# Mutating a minibinder against a Neisseriales deaminase domain protein

A phenylalanine projected from one strand of the target, a CMP/dCMP-type deaminase domain-containing protein from Neisseriales, and a 78-residue minibinder gathered its own aromatic rings around it. All structures and binding effects described here were computed rather than measured.

Target sequence: MQTAPIQARRPPFNAQMMAGALKVASAIEALTQNNFTVVSVELNTPTRPTINIQTCGNCRRMVENGEAVYFSFGRDTYFGPYRQGQFELGGCRIVWTEMGN

Starting binder sequence: SFGFSRNDWKVILKALKAIRESKRKKTDDRKKAIKELKKEAESAEARNALKAWENEGGDLKLSDVENQIEFAKEELAQ

Here is the predicted structure of the unmutated complex.
Amino acid sequence: MQTAPIQARRPPFNAQMMAGALKVASAIEALTQNNFTVVSVELNTPTRPTINIQTCGNCRRMVENGEAVYFSFGRDTYFGPYRQGQFELGGCRIVWTEMGN
Amino acid sequence: SFGFSRNDWKVILKALKAIRESKRKKTDDRKKAIKELKKEAESAEARNALKAWENEGGDLKLSDVENQIEFAKEELAQ
Repeated sequence: MQTAPIQARRPPFNAQMMAGALKVASAIEALTQNNFTVVSVELNTPTRPTINIQTCGNCRRMVENGEAVYFSFGRDTYFGPYRQGQFELGGCRIVWTEMGN
Repeated sequence: SFGFSRNDWKVILKALKAIRESKRKKTDDRKKAIKELKKEAESAEARNALKAWENEGGDLKLSDVENQIEFAKEELAQ
């Protein structure tokens, strides 16, 4: 006798995770075509996954052109001040981190 | 300082506090406050950060907002 899943009355979280993974795969292909290097992926919010990329010259160019924005500013006790920029691609939030130096 | 003036850091701090209050109350009150604060910002970078927070401030974790508040306070203390 099979019991219903814990969340049978809502879309299963696994289906949302699958959809998020597919968005990420498509976004990584687009990032690759534009010469970005992916560092990590966060699927905690699968409706809008986060893809962390390596900082590059295109990141700054995008901010200068209004295609991306710096949205987070802080200080790491070991690495010093930092800022993070972001843009949207394929339903994913693309994030990079610039360390102070 | 990331190129922000003291005025811009004051605006940023006010915006972050509005985000914190919106998250504590689970409301969207930040949007109106941030829209008005954008008019006070001097640099394009500060205005762009505020624009991002107007739309996406609800997606930030409370702990991240609190860390940014402390950083802004440190910048203003110099």

That phenylalanine, target Phe73, initially touched binder Phe2, Phe4, Trp9, Trp53, Gln68 and Phe71. The target had its own Phe71, which met binder Trp53 and Leu60. Salt bridges joined binder Glu56 and Asp59 to target Arg48, and binder Glu74 to target Arg75. Each variant was made from, and compared with, the best binder so far, called the working design.

## Phe2Asp + Glu56Gly

With Phe2Asp + Glu56Gly on the binder, predicted affinity decreased. Loop residue Phe2 had rested against target Phe73, Pro81, Tyr82 and Arg83, while Glu56 in helix 3 had paired with target Arg48 and hydrogen-bonded to Gln86. The variant could not be placed reliably, and either loss might have been responsible.

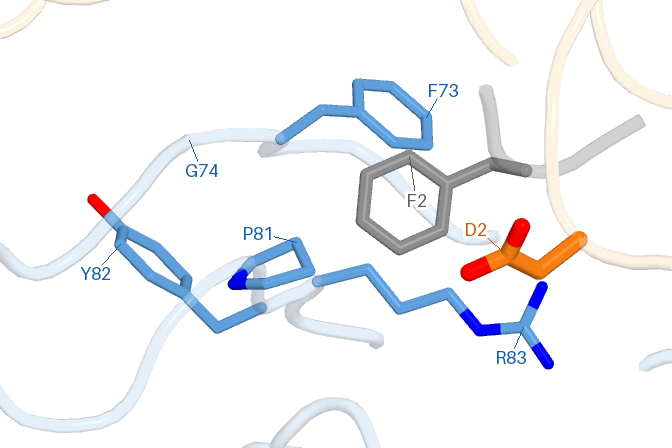
Phe2Asp is laid onto the earlier pose, with the old side chain gray, the new one orange, and target residues including Phe73, Pro81, Tyr82 and Arg83 blue. In every panel, a dashed line is a polar contact in that particular model; some don't hold up in repeat predictions, and the text doesn't count them.

## Ala49Thr

The Ala49Thr mutant was predicted to bind far more avidly and became the working design. In helix 3, alanine had only grazed target Tyr70, whereas threonine hydrogen-bonded to that residue's backbone and touched target Phe73. A small hydroxyl-bearing side chain probably suited the exposed strand backbone, outweighing the loss of the salt bridge from binder Asp59 to target Arg48.

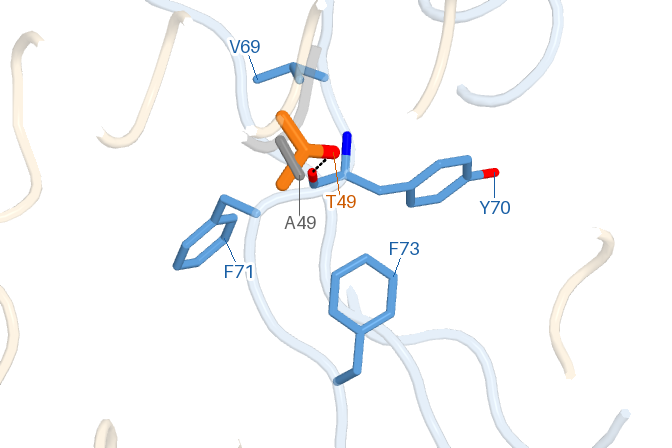
Ala49Thr is shown with target Val69, Tyr70, Phe71 and Phe73.

## Phe2Asn

For the Phe2Asn variant, computed affinity declined. The loop's phenylalanine had spanned target Phe73, Pro81, Tyr82 and Arg83, but asparagine merely brushed Arg83. A small amide apparently could not cover this broad patch as the ring had.

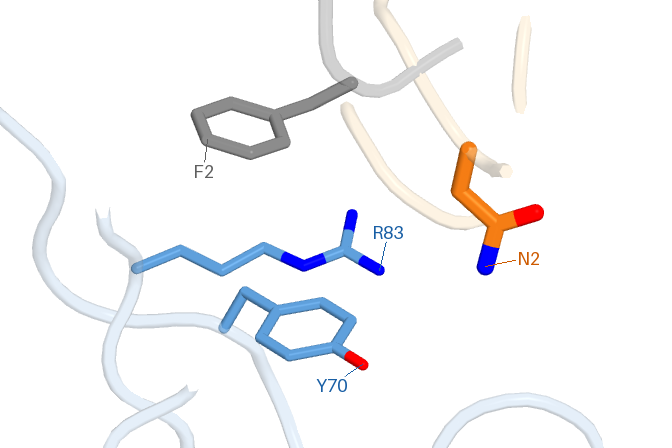
Phe2Asn is shown near target Tyr70 and Arg83, with the old binder laid onto the new pose.

## Phe2Val + Phe4Tyr

Introducing Phe2Val + Phe4Tyr lowered predicted affinity. Val2 reached only target Arg83, and Tyr4 gave up its predecessor's contact with target Phe73. Binder Gln68 also lost its hydrogen bond to the target Phe73 backbone, and binder Phe71 left target Pro81, suggesting that the paired loop mutations disturbed helix 4 as well.

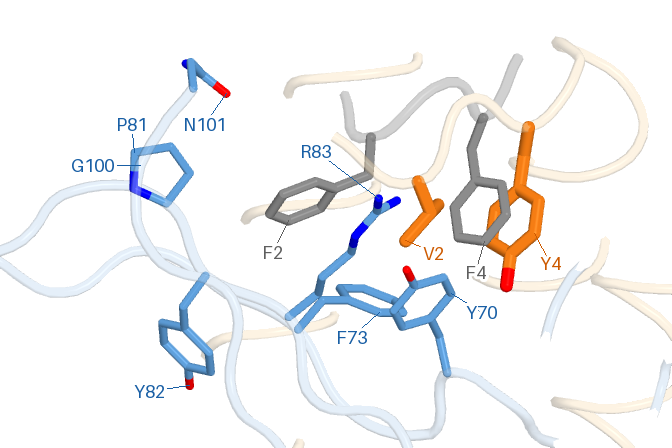
Phe2Val + Phe4Tyr is shown with target residues including Phe73, Pro81, Tyr82 and Arg83.

## Glu45Arg + Glu56His

The Glu45Arg + Glu56His mutant was expected to bind far less avidly. In helix 3, Glu45 had skimmed target Tyr70 and Arg83, and its replacement brought positive charge near target Arg60 and Arg83. His56 traded the links to target Arg48 and Gln86 for contact with Val69 and a hydrogen bond to the Gly66 backbone. Binder Gln68 again lost its backbone hydrogen bond. Repulsion and lost pairing may both have contributed.

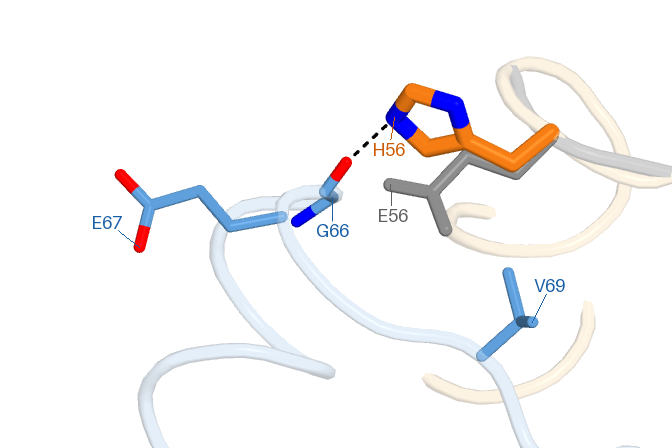
Glu56His is shown with target Gly66, Glu67 and Val69, with the old binder laid onto the new pose.

## Trp9Ile + Trp53Thr

For Trp9Ile + Trp53Thr, modelled affinity fell sharply. Trp9 in helix 1 and Trp53 in helix 3 had both pressed against target Phe73, and Trp53 had also engaged target Phe71 through packing and a backbone hydrogen bond. No dependable complex emerged, plausibly because the smaller residues could not fill the space the indoles left.

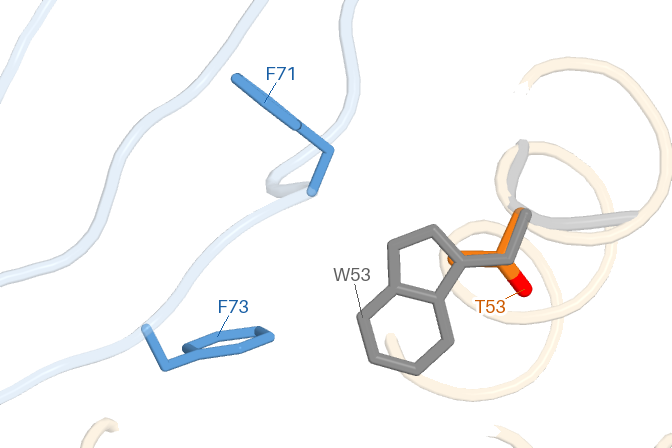
Trp53Thr is laid onto the earlier pose beside target Phe71 and Phe73.

## Phe71Met

With Phe71Met on the binder, predicted affinity decreased greatly. This helix 4 ring had lain across target Phe73, Gly74, Arg75 and Pro81, and methionine left the binding geometry uncertain. Because methionine is also hydrophobic, the result suggested a need for a flat, rigid face.

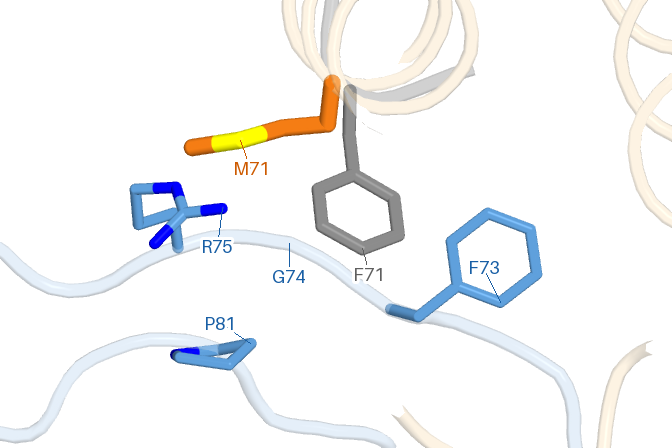
Binder Phe71Met is shown with target Phe73, Gly74, Arg75 and Pro81.

## Gln68Phe

The Gln68Phe mutant was predicted to bind much less avidly. From helix 4, glutamine had touched target Ser72 and hydrogen-bonded to the Phe73 backbone. A phenyl ring is bulkier and cannot make that bond, which may explain why the variant had no convincing placement.

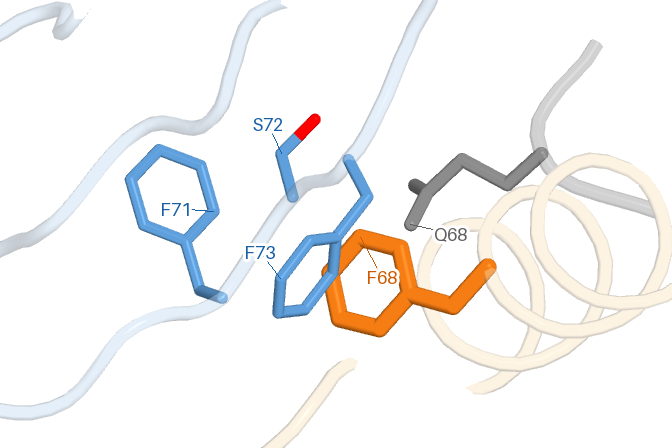
Gln68Phe is shown with target Phe71, Ser72 and Phe73.

## Phe71Asp

For the binder's Phe71Asp variant, computed affinity dropped steeply, and its contacts could not be assigned with confidence. Short, charged aspartate was presumably a poor substitute for the ring covering target Phe73, Gly74 and Pro81, even with target Arg75 nearby as a possible partner.

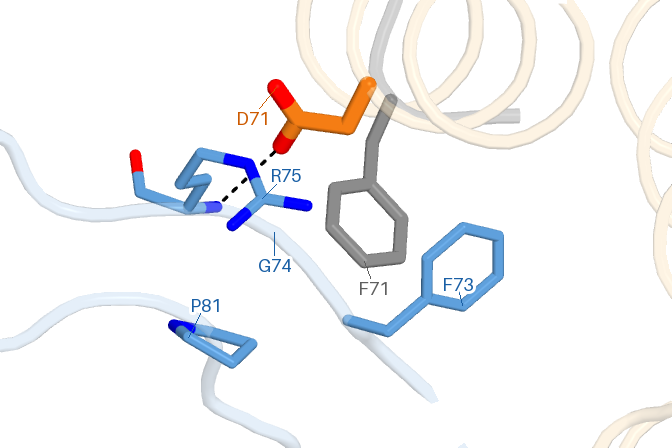
Binder Phe71Asp is shown with target Phe73, Gly74, Arg75 and Pro81.

## Phe4Lys

Placing Phe4Lys on the binder increased predicted affinity, and the mutation was carried forward. The loop residue leaned on target Phe73 both before and after, as lysine's long hydrocarbon stem allows. A ring therefore seemed unnecessary here, although the contacts did not explain the gain.

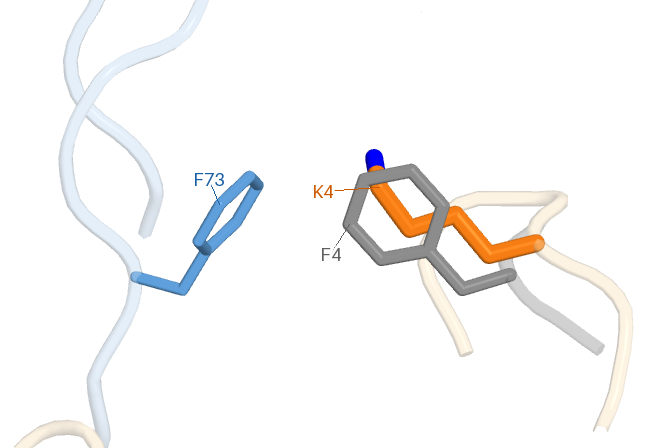
Phe4Lys is shown beside target Phe73.

## Gln68Val + Phe71Thr

The Gln68Val + Phe71Thr mutant was expected to bind far more weakly. Helix 4 lost both the amide that bonded to the target Phe73 backbone and the ring that covered the adjoining surface, and no reliable arrangement was found. Both replacements are also beta-branched, which helices tend to disfavor, but these effects could not be separated.

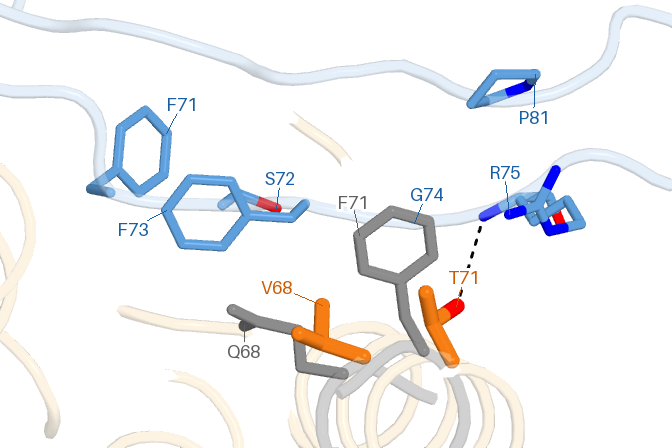
Binder Gln68Val + Phe71Thr is shown with target Phe71 through Arg75 and Pro81.

## Lys26Gly + Gln68Asn

For Lys26Gly + Gln68Asn, predicted affinity improved, and both mutations entered the working design. Asn68 kept glutamine's interactions while adding a hydrogen bond to target Ser72 and packing against Phe73. Binder Asp59 gained salt bridges to target Arg48 and Arg93, although binder Glu45 left target Val63 and binder Glu56 lost its bond to target Gln86. Loop position 26 made no lasting target contact in either form. The shorter amide thus offered a plausible explanation, but an indirect contribution from glycine could not be excluded.

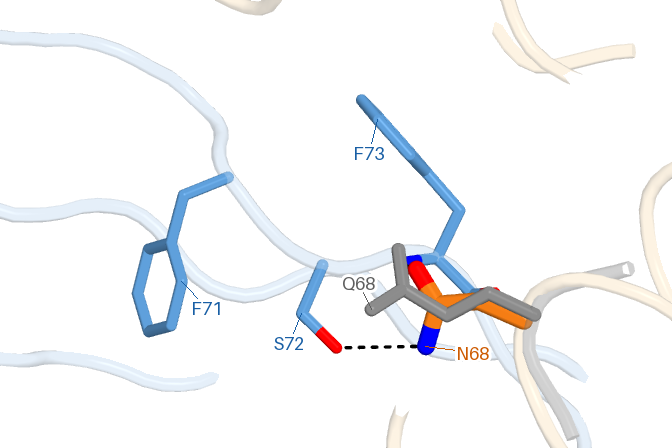
Gln68Asn is shown with target Phe71, Ser72 and Phe73.

## Leu60Gln

With Leu60Gln, modelled affinity roughly matched that of the working design, which kept its leucine. This loop residue's packing against target Phe71 dwindled to a glancing touch. Binder Asp59 lost its salt bridges, while binder Glu56 regained its bond to target Gln86. These changes seemed either minor or mutually offsetting.

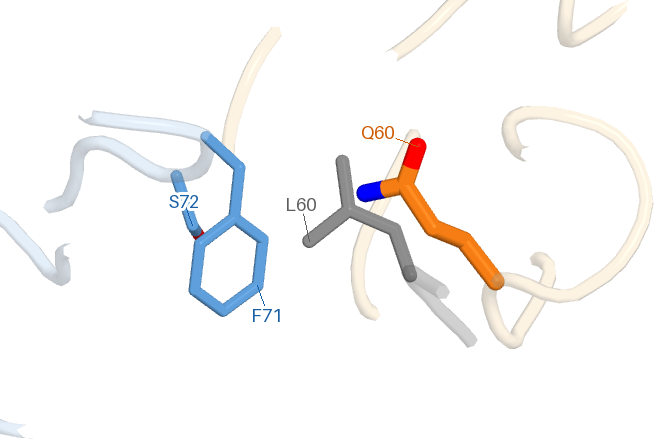
Leu60Gln is shown with target Phe71 and Ser72.

## Phe2Asn + Thr49Leu

The Phe2Asn + Thr49Leu mutant was predicted to bind far less avidly. Asn2 made no persistent contact, and Leu49 touched target Phe71 and Phe73 but forfeited the bond to the Tyr70 backbone. Binder Lys4, Glu45 and Asn67 also lost interactions with target Phe73, Tyr70 and Arg75, respectively. Phe2Asn had already been unfavorable alone, so leucine's share of the decline remained uncertain.

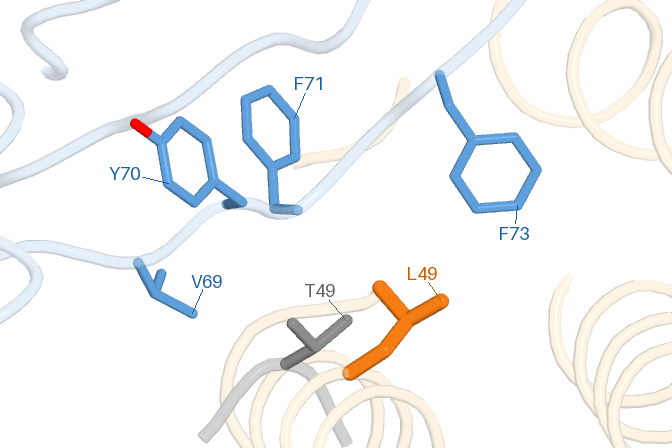
Thr49Leu is shown with target Val69, Tyr70, Phe71 and Phe73.

## Leu60Met + Phe71Asn

For Leu60Met + Phe71Asn, computed affinity declined severely, leaving no trustworthy pose. Binder Leu60 had contacted target Phe71, while binder Phe71 had covered the patch around target Gly74. The earlier single mutations pointed to the missing ring as the likelier cause, though this pair did not isolate it.

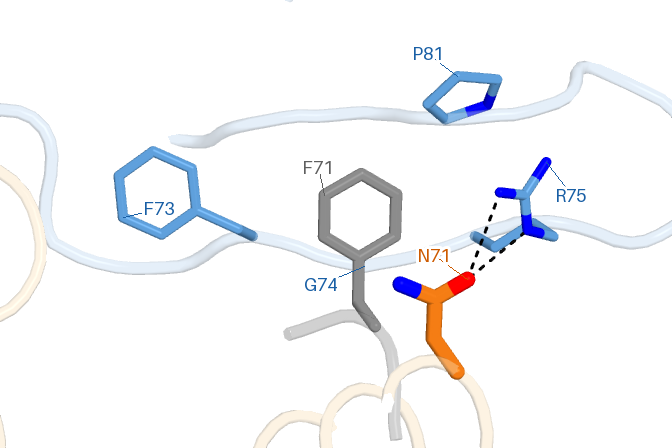
Binder Phe71Asn is shown with target Phe73, Gly74, Arg75 and Pro81.

## Asp59Ala

Introducing Asp59Ala decreased predicted affinity. The helix 3 aspartate had paired with target Arg48 and Arg93, whereas alanine had no stable partner. Binder Asn67 lost its bond to the target Arg75 backbone, although binder Glu75 and Glu56 gained links to target Arg75 and Gln86, respectively. Negative charge may have helped here, but the salt bridges were an incomplete explanation, since Leu60Gln had shed them without evident cost.

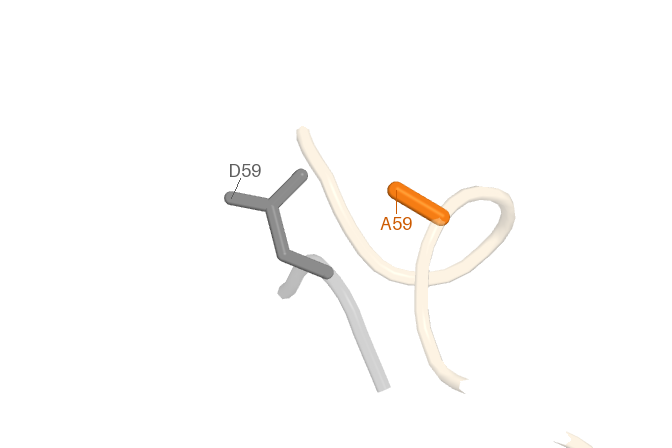
Asp59Ala is shown with the old binder laid onto the new pose and no target residue near enough to draw.

## Ala52Leu

The Ala52Leu mutant was expected to bind more avidly and became the working design. Alanine in helix 3 had reached only target Val69, while leucine extended to target Phe71 and Gln86 as well, probably filling spare room with nonpolar surface. Binder Glu45, Asn48 and Glu56 regained interactions with target Val63, Val69 and Gln86, respectively, while binder Asp59 again lost its salt bridges.

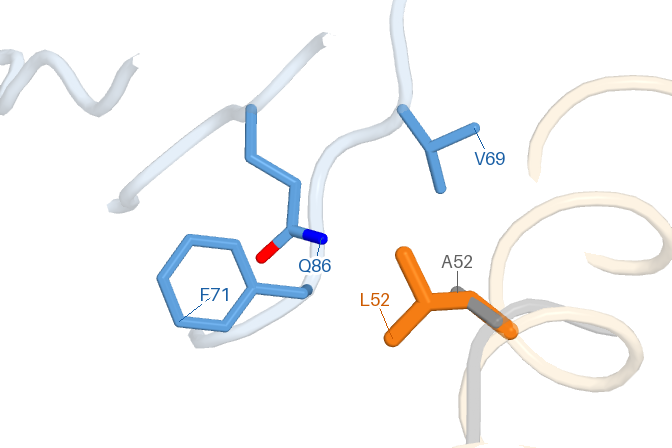
Ala52Leu is shown with target Val69, Phe71 and Gln86.

## Thr49Lys + Leu60Phe

For Thr49Lys + Leu60Phe, predicted affinity fell sharply, and the binder could not be positioned with confidence. Lysine removed the hydroxyl suited to the target Tyr70 backbone, and phenylalanine enlarged the residue facing target Phe71. Lost hydrogen bonding or crowding at either site could have been responsible.

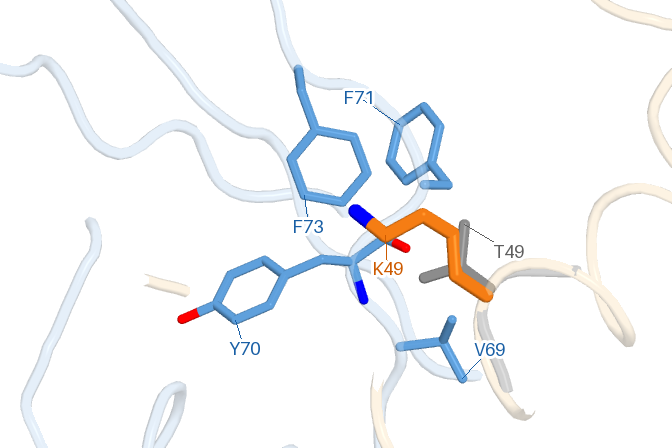
Thr49Lys is laid onto the earlier pose beside target Val69, Tyr70, Phe71 and Phe73.

## Asn68Phe

With Asn68Phe on the binder, modelled affinity decreased greatly. Asparagine had hydrogen-bonded to target Ser72 and the Phe73 backbone, and its replacement yielded no credible complex. As with Gln68Phe, a large nonpolar ring appeared ill suited to these polar groups.

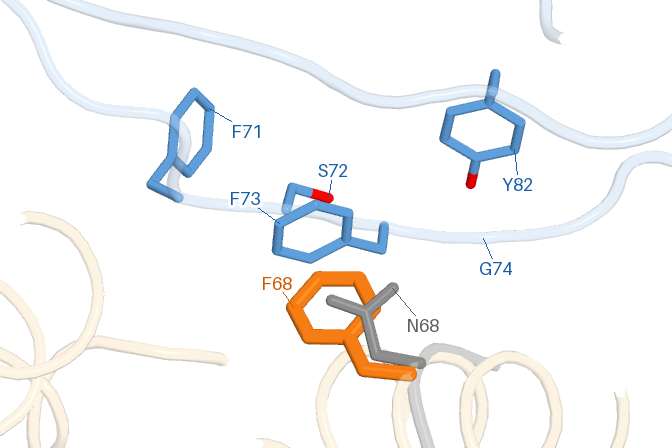
Asn68Phe is shown with target Phe71, Ser72, Phe73, Gly74 and Tyr82.

## The resulting design and the target's preferences

The best design carried Phe4Lys + Lys26Gly + Ala49Thr + Ala52Leu + Gln68Asn. Its interface was modelled with confidence, and it was predicted to bind far better than the starting binder.

Final binder sequence: SFGKSRNDWKVILKALKAIRESKRKGTDDRKKAIKELKKEAESAEARNTLKLWENEGGDLKLSDVENNIEFAKEELAQ

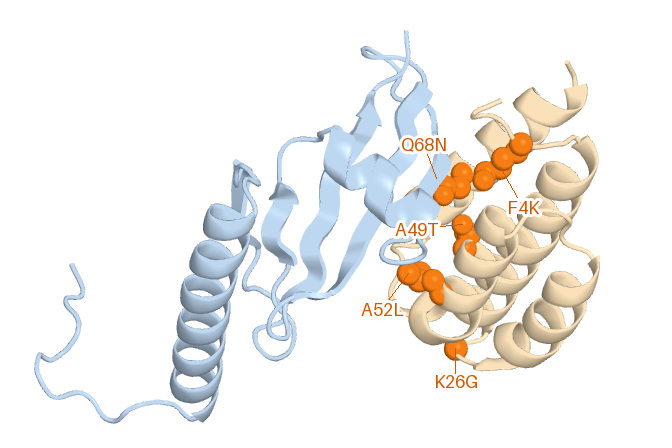
The whole final complex is shown with the target pale blue, the binder pale orange and the side chains that differ from the start as orange spheres.

The predictions favored a binder that surrounded target Phe73 with rings and hydrogen-bonded to the backbone of its strand. The rings were binder Phe2 and Phe71, supported by Trp9 and Trp53, which were tested only together. The hydrogen bonds were best served by compact polar residues, threonine at binder position 49 and an amide at 68, where asparagine was adopted alongside Gly26. Leucine at 52 extended the packing, and acidic residues at 45, 56 and 59 appeared to suit the target's arginines, although only Asp59 was tested alone.

Binder position 4 did better with lysine than with phenylalanine, and position 60 tolerated glutamine. The predictions disfavored shrinking binder Phe2, replacing binder Phe71 even with methionine, and putting phenylalanine at 68. On the less direct evidence of paired mutations, they also disfavored larger side chains at 49 and positive charge at 45.